The target is a response regulatory domain-containing protein from Pedobacter, and the sequence used here may be just one domain of it.

Target sequence: MAKRIFVLEDDQGISEIVEMVLESEGYQVSCFSNVASFNAALSAPPADLYLLDIMLPDGNGLEVRKSLSQNELTSKQPVLVMSAHTNSPEDINWPGPQYFIAKPFDIAELTERIASLIKD

The design began as a 92-residue minibinder with this sequence: SEEEREEIREQRRRRKELFEKFMKILEKFKIPEKAEEFKEEAEKLLEKFPAEDALFIVKALYKILGEPSELNPPLKKVFEELIEKLEEKAAQ

Folding the sequences together gives this model.
Amino acid sequence: MAKRIFVLEDDQGISEIVEMVLESEGYQVSCFSNVASFNAALSAPPADLYLLDIMLPDGNGLEVRKSLSQNELTSKQPVLVMSAHTNSPEDINWPGPQYFIAKPFDIAELTERIASLIKD
Amino acid sequence: SEEEREEIREQRRRRKELFEKFMKILEKFKIPEKAEEFKEEAEKLLEKFPAEDALFIVKALYKILGEPSELNPPLKKVFEELIEKLEEKAAQ
Repeated sequence: MAKRIFVLEDDQGISEIVEMVLESEGYQVSCFSNVASFNAALSAPPADLYLLDIMLPDGNGLEVRKSLSQNELTSKQPVLVMSAHTNSPEDINWPGPQYFIAKPFDIAELTERIASLIKD
Repeated sequence: SEEEREEIREQRRRRKELFEKFMKILEKFKIPEKAEEFKEEAEKLLEKFPAEDALFIVKALYKILGEPSELNPPLKKVFEELIEKLEEKAAQ
């Protein structure tokens, strides 16, 4: 069965490219442009990975990551955050740098990071 | 309407085809010494697609691949030139 990825990204161009890349790797992808629609879609079974941008029109992806970690449904699932170079080092260090990917990023780096996190 | 839904599906198919072909060209020519060859091959590909689809894909890739690193300024310049040209075409 295909692994499922939820993508939270408000830029339609970035979202569409990420979806194309991940689908070409065999993932089933659902994309959300805001926090409200992302949260409304959370249900059992959880996605196999959550890919979050930090800057969103109705919130902050780091707060979404915190919420996912506190929700029993999603707390065991990996979360990868797309970060800008100007983000705080403190935010990058928790739960660890492997859970962040800096923009700009190589497409191969994105796919390799996601595959690593989904494997365990 | 069904006509609108089919137009969206066709647009997505065109954009996926363009993305896949553009990435092959980029991988082949992404070193600084080959920036002009990249531009020539990219222009040939992009002219086969509606300007708005080409602009959408090239702009999105520019954002994802980023403001090009200091290591590849010629490639950054080519992306900017392609975007400018496509913006002019889309406005016509």

The site centred on a target helix, where hydrophobic Ile14, Ile17, Met20 and Val21 lay among tiny Gly13 and acidic Glu16, Glu19 and Glu23. Asp11 and the stretch from Lys103 to Ile107 bordered it. The binder met this surface with its first and third helices. Every structure and binding effect below, however plausible, was predicted rather than measured.

Each round made one or more swaps in the parent, meaning the best binder up to that point. Swaps always refer to binder residues.

Round 1 tried p.Lys16Arg in the first helix, and predicted binding was essentially unchanged. The lysine had rested against target Met20. Arginine kept that contact, hydrogen-bonded to the Met20 backbone and formed a salt bridge with target Glu23. Exposed polar contacts compete with water, which may be why they brought no clear gain. The parent kept its lysine.

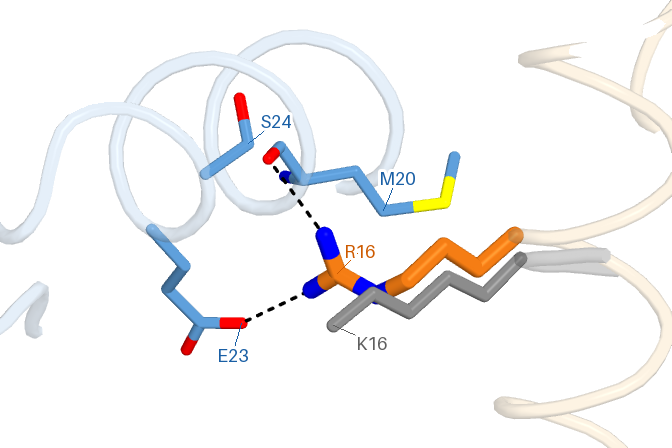
The p.Lys16Arg swap beside target Met20, Glu23 and Ser24, with the old side chain gray, the new one orange and target residues blue. The close-ups each come from a single predicted structure, whose polar contacts are dashed; the text goes by what most predictions agree on, which may be fewer bonds.

Round 2 paired p.Phe19Trp in the first helix with p.Ile57Thr in the third. Computed binding fell sharply. Binder Phe19 had covered target Ile17, Met20 and Val21, while binder Ile57 grazed Ile17 and Met20. The variant could not be placed reliably, leaving no new contacts to read. Tryptophan may have been too big for this hydrophobic patch, or threonine too polar.

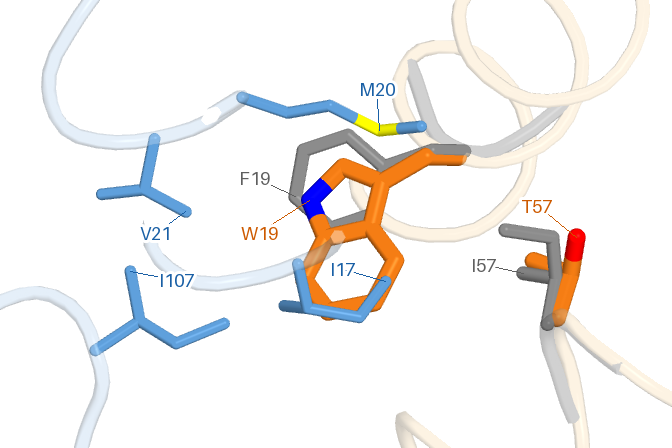
The p.Phe19Trp and p.Ile57Thr swaps, overlaid on the parent's pose, near target Ile17, Met20 and Val21.

In round 3, p.Ile57Phe, p.Leu61Arg and p.Ile64Phe all changed the third helix, and predicted binding was greatly reduced. Binder Leu61 had touched target Ile17, and binder Ile64 had nestled against Ile14, Ile17 and Phe105. No trustworthy pose emerged. Two rings and a charge were probably too much for a close-fitting, oily surface.

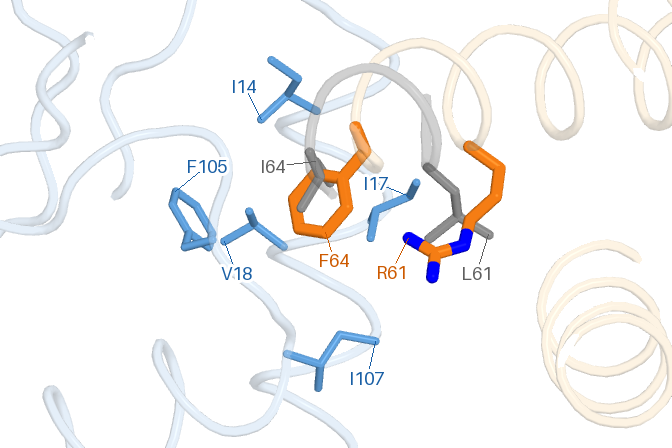
The p.Ile64Phe and p.Leu61Arg swaps near target Ile14, Ile17 and Phe105.

Round 4 combined p.Phe19Ile with p.Glu67Ala, in the loop after the third helix. Computed binding went down. Isoleucine still reached target Ile17 and Met20 but lost Val21. Alanine sat more firmly against target Pro104 than glutamate had, and binder Lys16 gained a salt bridge with target Glu23. Poorer coverage of the hydrophobic patch may have outweighed both gains.

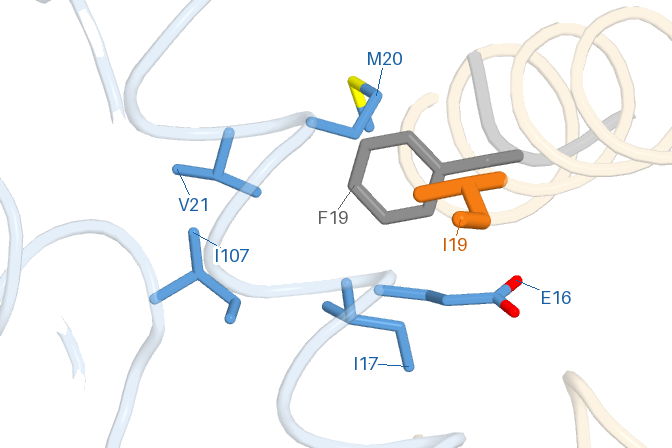
The p.Phe19Ile swap beside target Ile17, Met20 and Val21.

With p.Lys16Ile alone, round 5 reduced predicted binding. Isoleucine touched target Met20 just as lysine had, and binder Arg12 picked up a salt bridge with target Glu23. However, binder Met23 lost target Ile107, and binder Ile64 lost its backbone hydrogen bond to target Phe105. Since arginine was tolerated, position 16 seemed to suit a long, basic side chain near the target's acids.

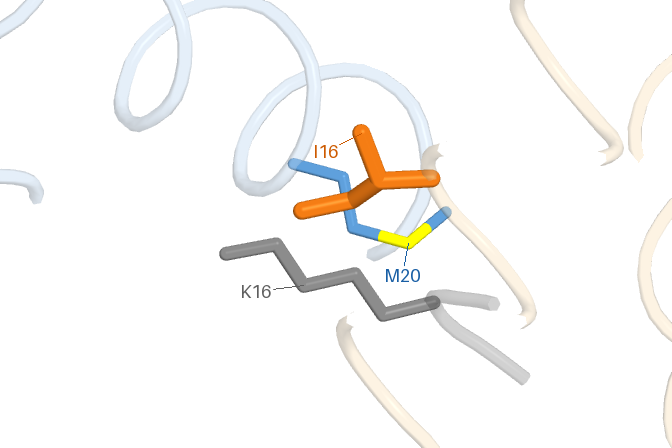
The p.Lys16Ile swap next to target Met20.

Round 6 made p.Phe56Leu in the third helix, and computed binding went up. Phenylalanine had lain across target Gln12, Gly13 and Glu16, whereas leucine touched only Gln12 and Gly13. Nearby, binder Ala60 traded its contact with target Ile17 for one with Ile14. The smaller side chain may have let the helices settle together more comfortably. This variant became the parent.

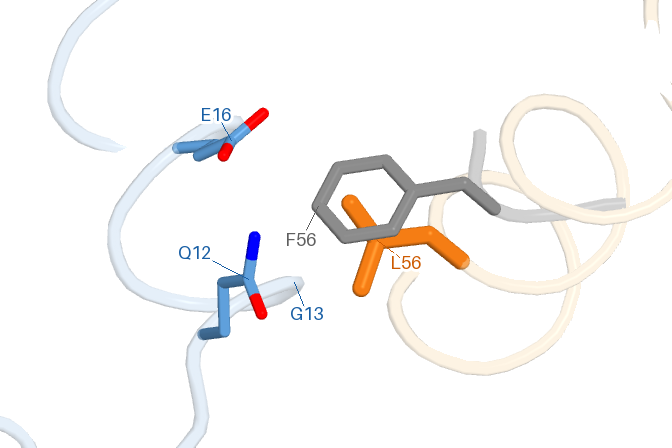
The p.Phe56Leu swap with target Gln12, Gly13 and Glu16.

In round 7, p.Gly66Phe, in the loop following the third helix, improved predicted binding. Glycine had made no lasting contact, and the new ring only brushed target Pro104. Yet binder Ser69 now leaned on Pro104, and binder Ala60 regained target Ile17. The benefit may have been indirect, with a less flexible loop positioning its neighbours better. Phe66 joined the parent.

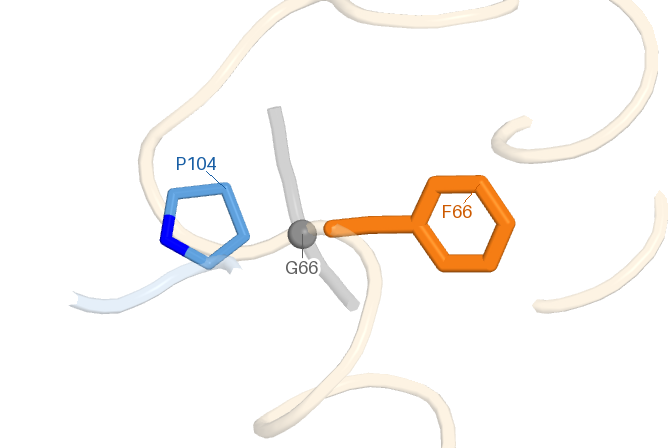
The p.Gly66Phe swap near target Pro104.

Round 8 tested the reversal p.Leu56Phe together with p.Leu65Lys, at the end of the third helix. Predicted binding was reduced. The restored ring reached target Glu16 again, and binder Ala60 lost target Ile14, mirroring round 6. Lysine skimmed target Pro104 and Phe105 much as leucine had. That pattern pointed toward position 56, though lysine may have contributed.

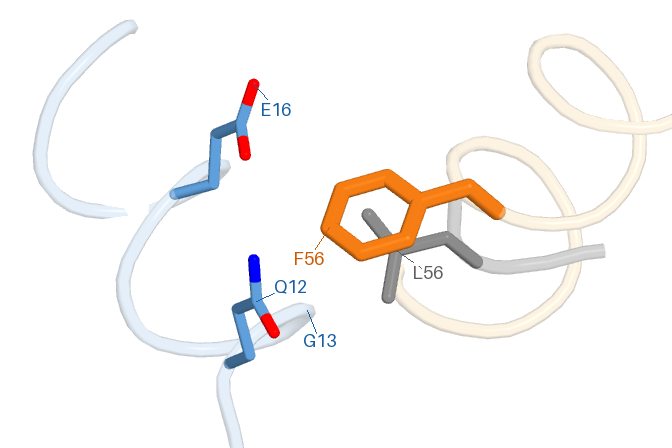
The p.Leu56Phe swap with target Gln12, Gly13 and Glu16.

Round 9 introduced p.Phe19Asn and p.Leu56Glu, and computed binding dropped steeply. Asparagine held on to target Met20 but gave up Ile17 and Val21. Glutamate made no persistent contact, and binder Ala60 lost target Ile14. New contacts elsewhere, including a salt bridge from binder Lys30 to target Asp106, did not compensate. Both swaps made a hydrophobic contact residue polar, and the glutamate may also have been repelled by target Glu16.

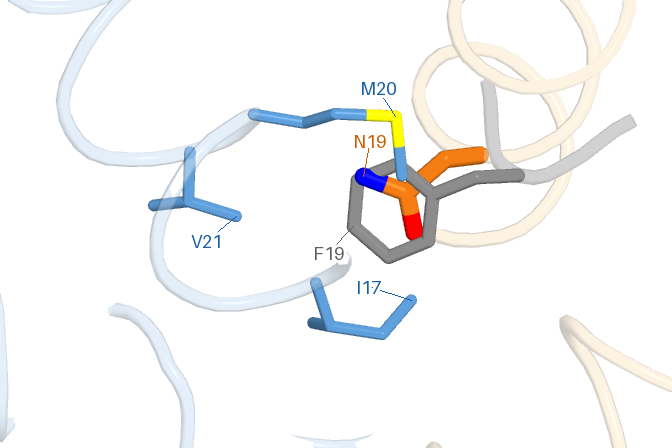
The p.Phe19Asn swap beside target Ile17, Met20 and Val21.

For round 10, the swaps were p.Ala60Trp and p.Leu61Met in the third helix and p.Ser69Tyr in the loop. Predicted binding was much reduced. Binder Ala60 had fitted against target Gly13, Ile14 and Ile17, with binder Leu61 also on Ile17 and Ser69 on target Pro104. The variant had no dependable pose. Tryptophan was the likeliest culprit, since a helix lying close over a glycine leaves little room.

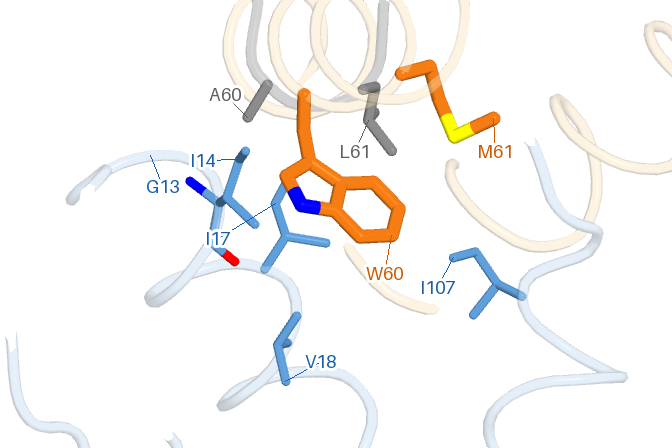
The p.Ala60Trp and p.Leu61Met swaps near target Gly13, Ile14 and Ile17.

Round 11 brought p.Ile31Pro in an earlier loop, p.Leu65Ile in the third helix and p.Glu88Lys in the fourth. Computed binding went down. Positions 31 and 88 had no regular contact with the target before or after, and position 65 lost only a faint touch on target Phe105. The contacts did little to explain this result.

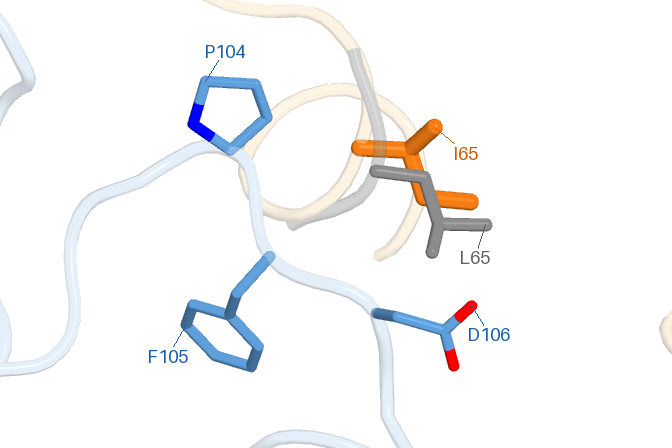
The p.Leu65Ile swap near target Pro104, Phe105 and Asp106.

In round 12, p.Leu56Ile, p.Ile57Leu and p.Leu61Ala sent computed binding far down. These third-helix positions had faced target Gln12, Gly13, Ile17 and Met20, and the altered binder could not be placed with confidence. All three stayed hydrophobic, so shape presumably mattered too. Alanine may have left a gap over Ile17, while the other swaps shifted where the side chains branched.

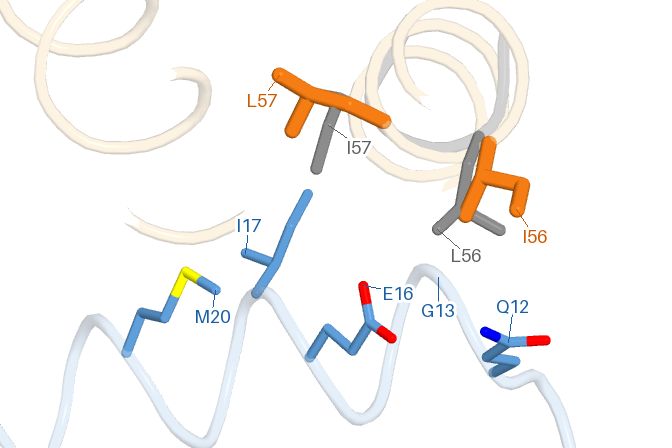
The p.Leu56Ile and p.Ile57Leu swaps near target Gln12, Gly13, Ile17 and Met20.

Round 13 joined p.Arg15Ile in the first helix with p.Ala60Leu, and predicted binding suffered a large drop. Binder Arg15 had formed a salt bridge with target Glu16, which isoleucine cannot do. Leucine added bulk to the tight spot over target Gly13. With the resulting pose uncertain, either could have been responsible.

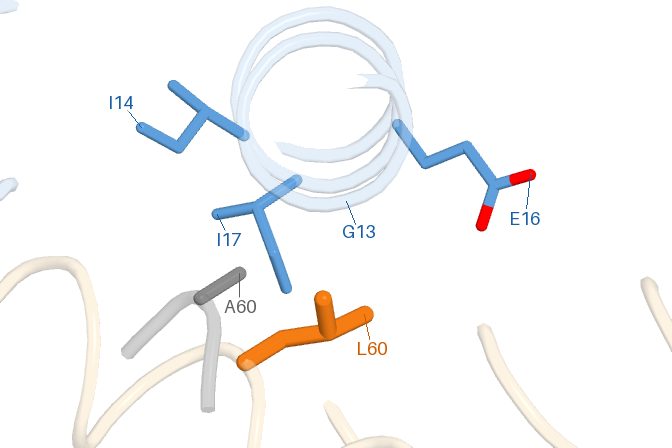
The p.Ala60Leu swap near target Gly13, Ile14 and Ile17.

Round 14 repeated p.Arg15Ile, this time with p.Leu56Arg. Computed binding again fell a long way. Isoleucine touched target Met20 in place of the bridge to Glu16. The new arginine bridged to Glu16 instead, but gave up leucine's contacts with target Gln12 and Gly13. Supplying that salt bridge from another position apparently could not make up for what was lost.

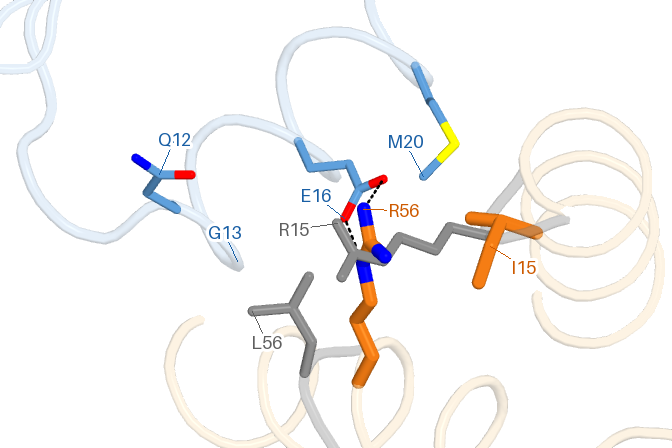
The p.Leu56Arg and p.Arg15Ile swaps with target Gln12, Gly13, Glu16 and Met20.

Round 15 made only p.Ile64Leu, late in the third helix, and predicted binding was reduced. Leucine kept the contacts with target Ile14, Ile17 and Phe105, along with the backbone hydrogen bond to Phe105. No missing partner accounted for the drop. Isoleucine branches closer to the backbone and may simply have filled the hollow better.

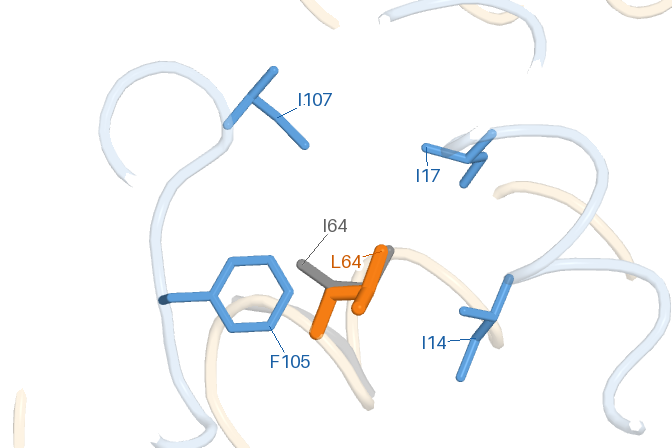
The p.Ile64Leu swap among target Ile14, Ile17 and Phe105.

In round 16, p.Leu65Tyr, p.Glu67Arg and p.Pro68Val reworked the end of the third helix and its loop. Computed binding went down. Tyrosine reached target Ile107 instead of skimming Pro104 and Phe105. Arginine lost glutamate's light contacts with target Lys103 and Pro104, and valine, like proline, only grazed the target. Binder Ile64 also lost its backbone hydrogen bond, suggesting that this segment had been nudged out of position.

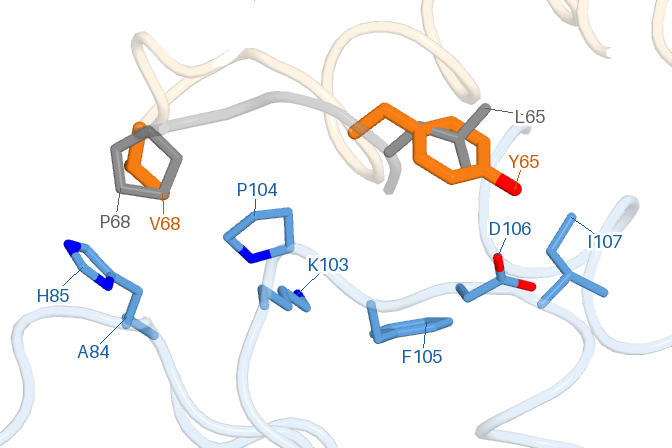
The p.Leu65Tyr and p.Pro68Val swaps near target His85, Lys103, Pro104 and Ile107.

Round 17 put p.Glu4Trp and p.Arg12Phe into the first helix, and predicted binding was improved. Position 4 stayed clear of the target. In the parent, binder Arg12 had formed a salt bridge with target Glu19, while phenylalanine lay across Glu16, Glu19 and Met20. A ring covering methionine and the glutamates' carbon chains plausibly offered more than an exposed charge pair, although it was never tested alone. Both swaps were kept.

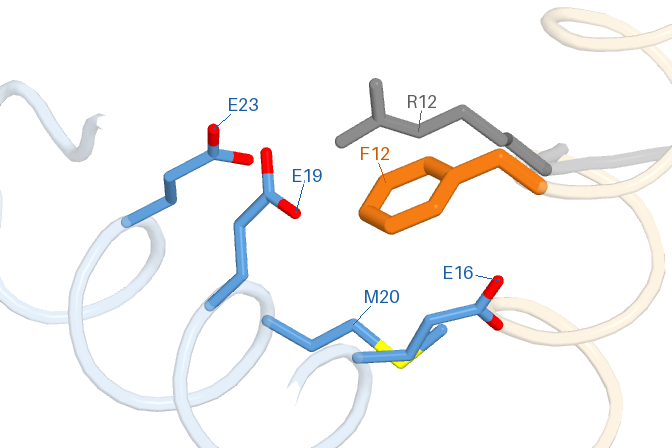
The p.Arg12Phe swap with target Glu16, Glu19 and Met20.

Round 18 combined p.Glu2Pro at the start of the first helix, p.Ala60Gly in the third and p.Pro68Gly in the loop. Computed binding went up, and all three were adopted. Position 2 made no contact either way. Gly60 only lightly touched target Gly13, Ile14 and Ile17, where alanine had pressed against them. Gly68 kept a faint contact with target His85 but lost Lys103 and Pro104. Thinner contacts did not explain the gain, though less bulk may have eased the fit.

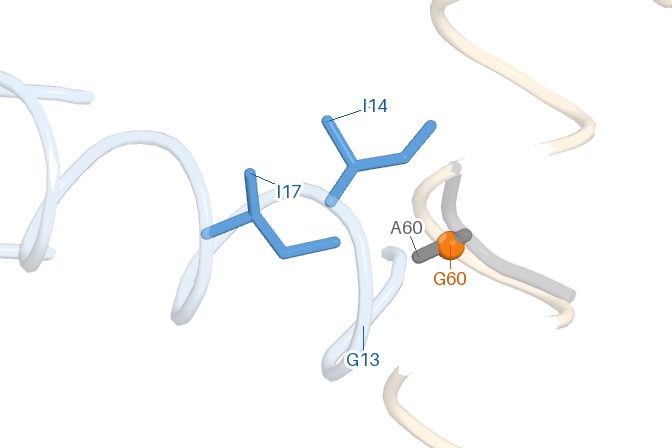
The p.Ala60Gly swap opposite target Gly13, Ile14 and Ile17.

That variant was the best overall, with a confidently modelled interface and far better predicted binding than the starting design. It carried p.Glu2Pro, p.Glu4Trp, p.Arg12Phe, p.Phe56Leu, p.Ala60Gly, p.Gly66Phe and p.Pro68Gly.

Final sequence: SPEWREEIREQFRRRKELFEKFMKILEKFKIPEKAEEFKEEAEKLLEKFPAEDALLIVKGLYKILFEGSELNPPLKKVFEELIEKLEEKAAQ

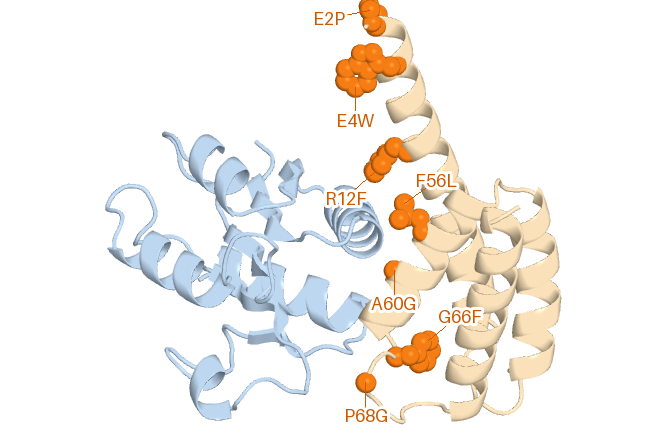
The final complex, with the target pale blue, the binder pale orange and side chains that differ from the start shown as orange spheres.

For this target, the predictions favored closely fitted hydrophobic side chains at the centre: binder Phe19 over target Ile17, Met20 and Val21, Leu61 against Ile17, and Ile64 among Ile14, Ile17 and Phe105, with its backbone bonded to Phe105. Facing target Gly13, they favored leucine at binder position 56 and alanine or glycine at 60. Around the rim, the best model had binder Phe12 over target Met20 and the neighbouring glutamates, and basic residues at 15, 16 and 63, with Arg15 pairing with target Glu16 and Lys63 with target Asp11. In the binder's loop, Phe66 appeared to help Ser69 meet target Pro104.

The predictions argued against bulk at position 60, polar or charged residues at 19, 56 and 61, and removing Arg15, although those lessons came from combined swaps. Single swaps warned against isoleucine at 16 and even leucine at 64. Fit seemed to matter more here than adding contacts or salt bridges.